A tyrosine stands at one end of a largely helical patch on a Sel1 repeat family protein from Polychytrium aggregatum, offering both an aromatic face and a hydroxyl group. That protein is the target, and an 80-residue minibinder lies across the patch. All structures and changes in binding here are computed, and none has been measured.

The target sequence is MAQFHLAECYRNGLGVDQDHAKAVELYRSLADRGIPQAQVALGRCYESGEGVEQDYNTTIEWYSKAADQGSED

The starting binder is MREEVERLVRRVLREVREFRRLPRPSALANEIVDHIERVLEKVAEEFEKSDSEEAARRAKSLLKQLLRILRRLRRRAERQ

The binder's second helix runs from target P36 past E47 to that tyrosine, Y56, while its third follows the target from Y56 to G70. Each design makes replacements in the running best, which is initially the starting binder.

If the binder acquires R38→S + R76→Q, which way would predicted binding move? Upward, and both replacements are carried forward. Serine trades the arginine's salt bridge with target E47 for a hydrogen bond. Glutamine keeps the hydrogen bond to the target's A67 backbone and the packing on G70, and adds contact with S71. Shorter, neutral side chains may be easier to settle here, though neither can be credited alone.

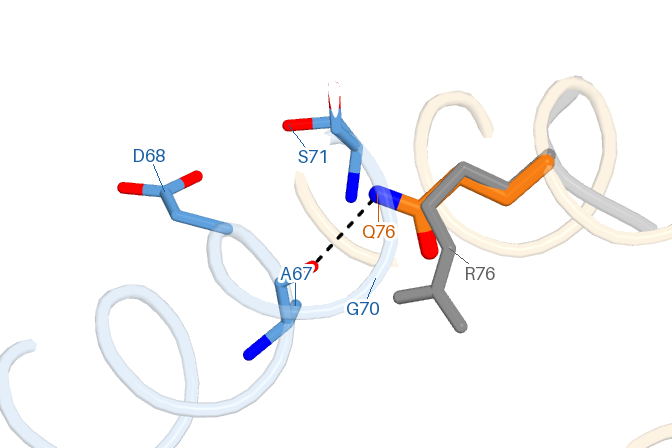
R76→Q beside target A67, G70 and S71, with the old side chain gray, the new one orange and the target blue. In every panel, a dashed line is a polar contact in that particular model; a bond that most other predictions lack is treated as absent in the text.

Does K42→R + V43→F weaken predicted binding? Yes, it does, so the running best stays. The lysine lies against target E47 and Y56 and forms a salt bridge with E47, whereas arginine only grazes them. Phenylalanine touches Y56, as valine does. Keeping the positive charge does not keep the interaction, although the bulkier neighbor may share the blame.

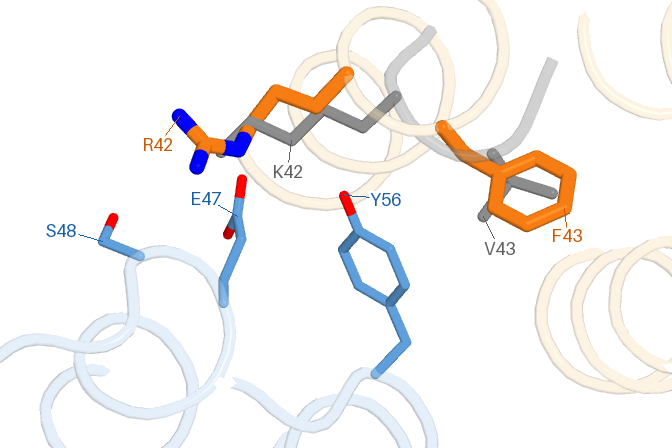
K42→R + V43→F near target E47, S48 and Y56.

Does the Q65→V + Q76→T variant weaken or strengthen the modelled association with the target? It weakens it. Valine preserves the packing on target I60, but threonine loses the A67 backbone hydrogen bond and the G70 contact, merely brushing S71. The likelier cause is that threonine is too short to do glutamine's job.

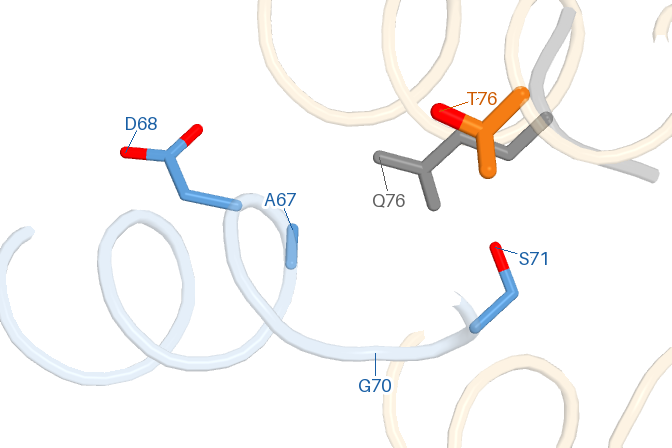
Q76→T near target A67, G70 and S71.

Suppose the running best takes on L28→A + K42→F: where would binding go? Sharply downward in the prediction, with no reliable placement of the binder. Alanine removes most of the side chain that covers target P36, and phenylalanine cannot form the lysine's salt bridge with E47. Either loss could matter.

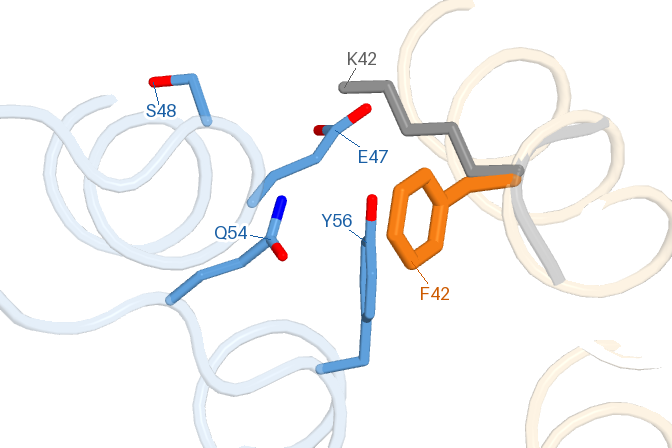
K42→F with target E47, S48 and Y56.

Does H35→A weaken binding? No, it is predicted to strengthen it, and this design becomes the running best. Histidine rests against target R44 and Y63, while alanine touches only Y63. Binder E31 also loses its packing on target V40. Since this lone replacement helps while shedding contacts, the ring probably crowds a spot better suited to a methyl group.

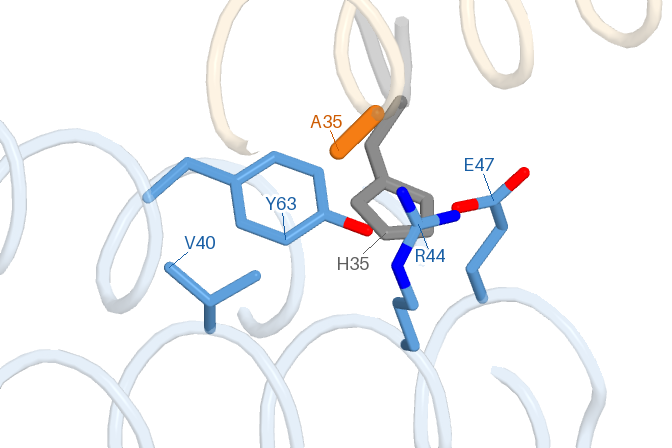
H35→A facing target V40, R44 and Y63.

Is the association weaker or stronger with L62→M + I69→E? Much weaker by computation, and the binder's position becomes uncertain. In the running best, L62 sits against target Y56, N57 and I60, and I69 against Y63 and S64. Glutamate would put a charge on that packed surface, near the acidic target D68, which plausibly costs more than exchanging one hydrophobic residue for another.

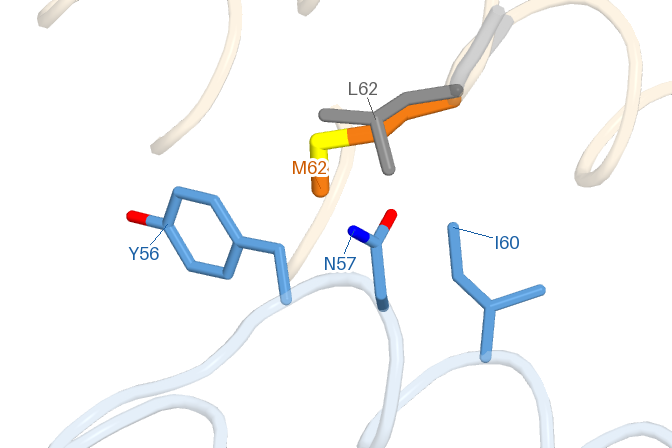
L62→M beside target Y56, N57 and I60.

Which direction would binding take with S38→D + I69→T? Probably neither, as the prediction stays about flat and nothing is kept. Aspartate gives up the hydrogen bond to target E47 for a salt bridge with R44, while threonine barely reaches Y63, S64 and A67. Binder V39 gains packing on target Y56 and T59, and binder E46 loses its hydrogen bond to Y56. Gains and losses may cancel.

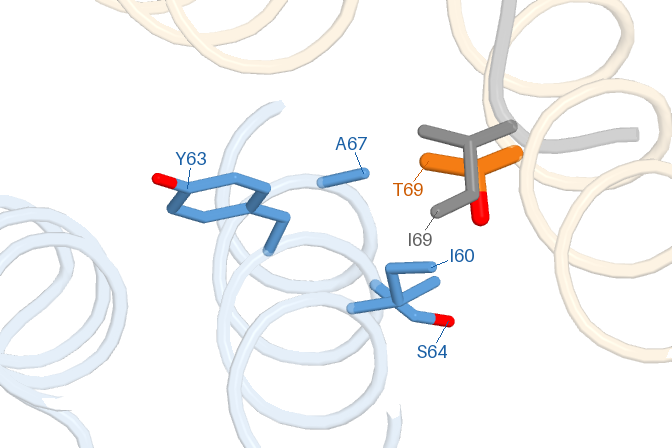
I69→T near target Y63, S64 and A67.

Does V43→I + F47→A weaken binding? No, the model has it strengthening, and both replacements join the running best. Isoleucine lies against target Y56 as valine does, and binder V39 now meets that ring too. Binder position 47 has no lasting target contact before or after. An extra carbon may improve the fit around the tyrosine, or removing phenylalanine may help indirectly.

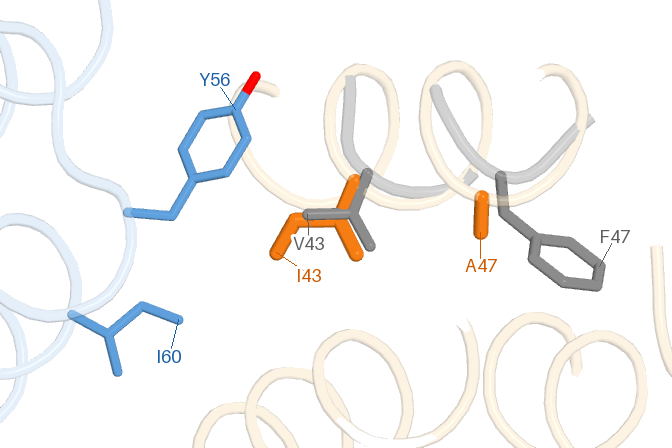
V43→I + F47→A with target Y56 and I60.

Does the E3→R + I69→V variant loosen or tighten the association? It is predicted to do neither, so the running best stands. Position 3, on the binder's first helix, makes no stable contact with either charge. Valine holds on to target S64 but lets go of Y63, and binder Q65 exchanges packing on target I60 for a hydrogen bond to N57. A slightly smaller hydrophobic residue seems acceptable at 69.

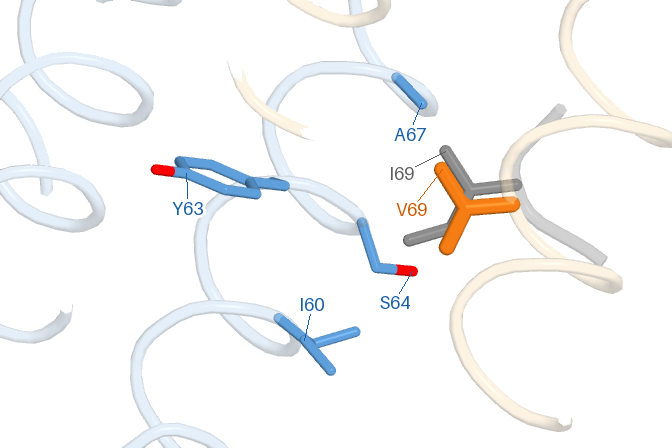
I69→V near target Y63 and S64.

Were the running best to acquire E46→V, how would binding shift? Hardly at all in the model, and the glutamate stays. It packs against target Y56 and hydrogen-bonds to it, while valine scarcely touches the ring. That bond appears dispensable, perhaps because water can satisfy both partners about as well.

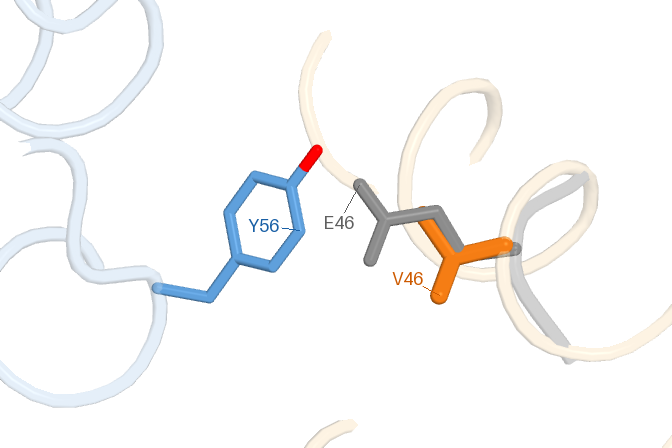
E46→V beside target Y56.

Does I69→V + R79→A weaken binding? No, predicted binding looks unaffected, and neither is adopted. Valine again keeps only the packing on target S64, while binder Q65 and R72 gain hydrogen bonds to target N57 and S64, respectively. Arginine 79 only skims target G70 and E72, so alanine probably has little to lose there.

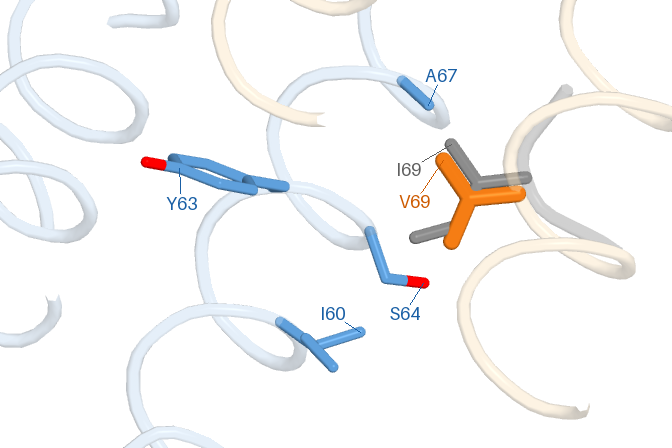
I69→V with target I60, Y63, S64 and A67.

Does the L62→M + L73→A variant weaken or strengthen the association? It weakens it, as computed. Methionine retains leucine's contacts with target Y56, N57 and I60, but alanine no longer reaches A67. Binder Q76 shifts its hydrogen bond from the target's A67 backbone to S71, I69 leaves target Y63, and E46 loses its bond to target Y56. This suggests that L73 helps seat the third helix, though methionine may contribute to the loss.

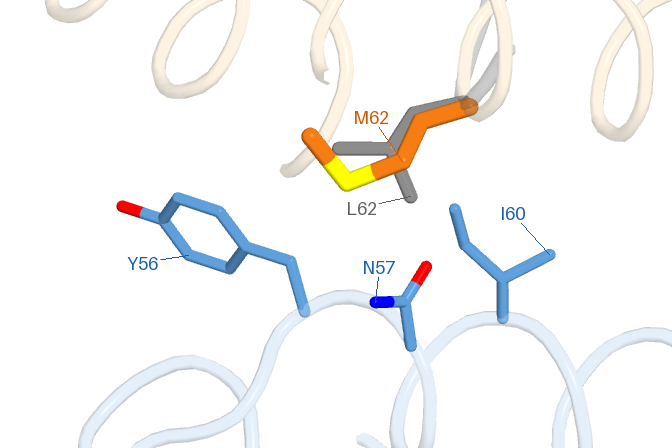
L62→M against target Y56, N57 and I60.

With E31→L added to the running best, where would binding head? Most likely nowhere: the prediction is level, and the replacement is not retained. Leucine packs against target Q37 and V40, which glutamate only brushes, and binder R72 gains a hydrogen bond to target S64. The contacts do not explain why this brings no benefit.

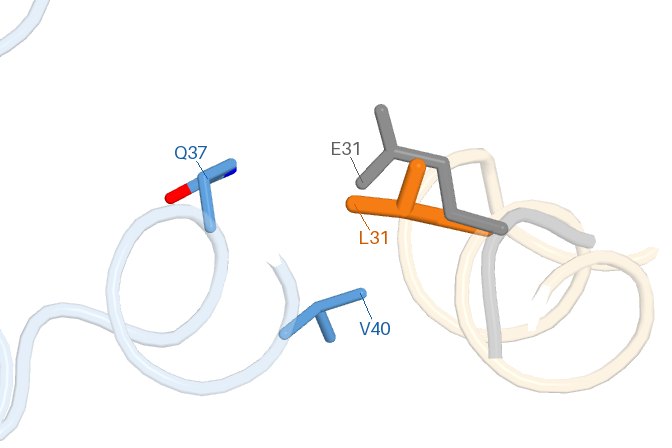
E31→L beside target Q37 and V40.

Does A35→Y + R79→I weaken binding? Yes, the predicted drop is large. Tyrosine presses on target V40 and R44 as well as Y63, and binder V39 loses its backbone hydrogen bond to target E47. Isoleucine gives up only a glancing contact, one that alanine also lacks in an earlier, level design. Suspicion therefore falls on position 35, where a ring may wedge the helices apart, consistent with the gain on removing histidine.

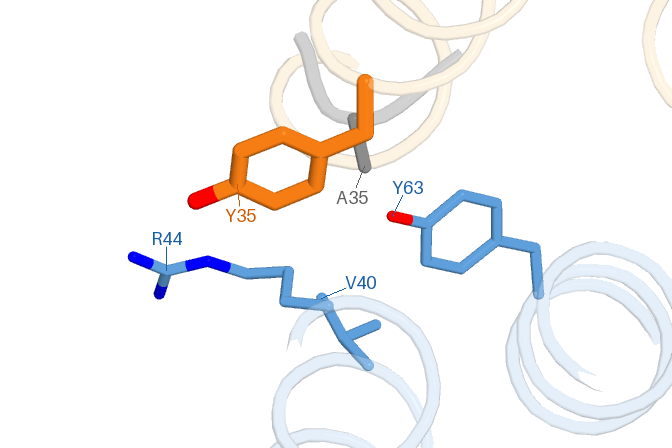
A35→Y facing target V40, R44 and Y63.

Is the association weakened or strengthened by S38→H + I69→V? Neither, by prediction, and the running best is unchanged. Histidine keeps serine's hydrogen bond to target E47 and also packs against it, although the backbone bond from binder V39 to E47 disappears. Valine once more touches S64 without Y63. Position 38 seems able to accommodate several polar side chains.

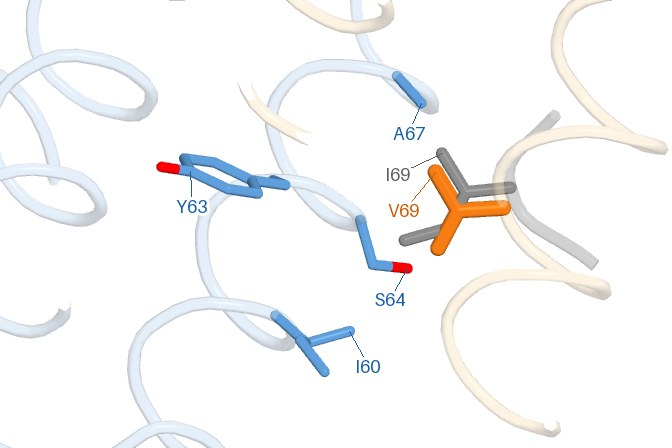
I69→V alongside target Y63 and S64.

If the running best gains K42→M + I69→R, which way would binding move? Steeply downward in the model, which finds no trustworthy arrangement for the complex. Methionine resembles lysine in length but cannot form its salt bridge with target E47. Arginine brings a long, charged side chain to where isoleucine meets Y63 and S64. With glutamate also part of a large loss, charge at 69 looks unwelcome, though neither case isolates it.

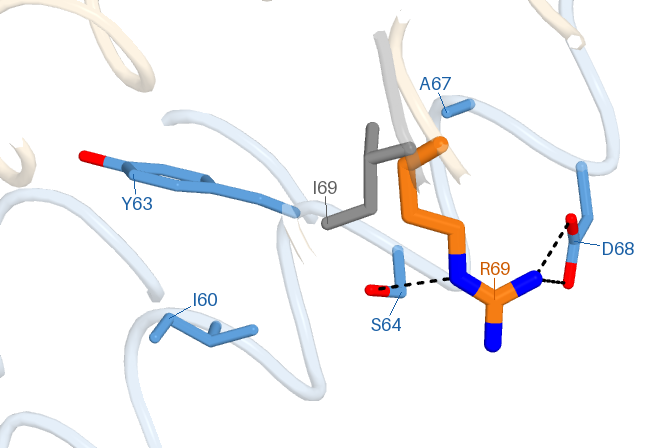
I69→R among target Y63, S64 and D68.

Does E4→R weaken binding? No, it looks unaffected in the prediction, so the running best remains. Neither side chain makes a lasting target contact from the binder's first helix, which probably explains why reversing the charge matters so little.

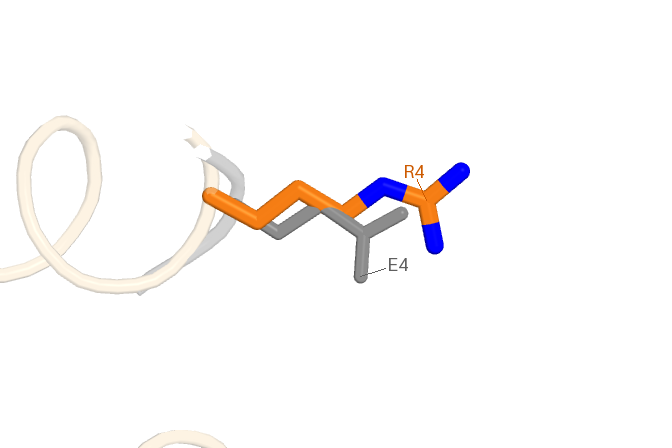
E4→R, with no target residue close enough to be drawn.

The best design overall carries H35→A + S38 in place of R38, together with V43→I, F47→A and R76→Q. It is predicted to bind far better than the starting binder, with a confidently modelled interface.

Its sequence is MREEVERLVRRVLREVREFRRLPRPSALANEIVDAIESVLEKIAEEAEKSDSEEAARRAKSLLKQLLRILRRLRRQAERQ

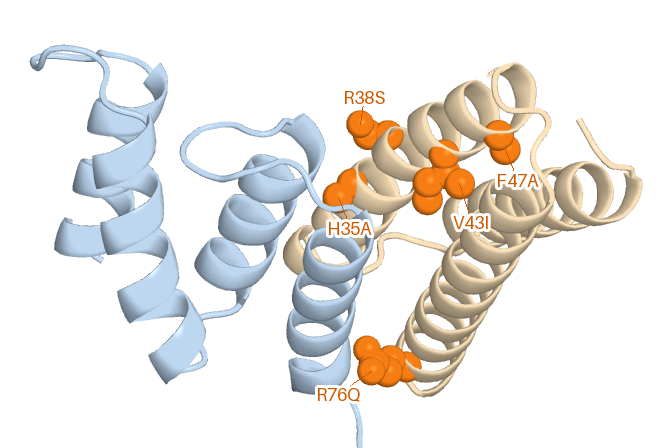
The final complex, with the target pale blue, the binder pale orange and side chains that differ from the start as orange spheres.

The predictions favor a binder that surrounds target Y56 with aliphatic side chains, supplied by V39, I43 and L62, and places a lysine at 42 to pair with target E47. They favor alanine at 35 against target Y63, a polar residue such as serine at 38, isoleucine or valine at 69, leucine at 73 over target A67, and glutamine at 76 to reach that residue's backbone. Binder L28 on target P36, I32 on A66 and A67, and L66 on I60 complete the hydrophobic contact, though none is tested alone. Binder positions 3, 4, 31 and 46 appear tolerant.

The models argue most clearly against a ring at 35. With less certainty, because these replacements come in pairs, they also disfavor charge at 69, replacing K42, and shortening 28, 73 or 76. On this target, a side chain's fit appears to matter more to predicted binding than how much it touches.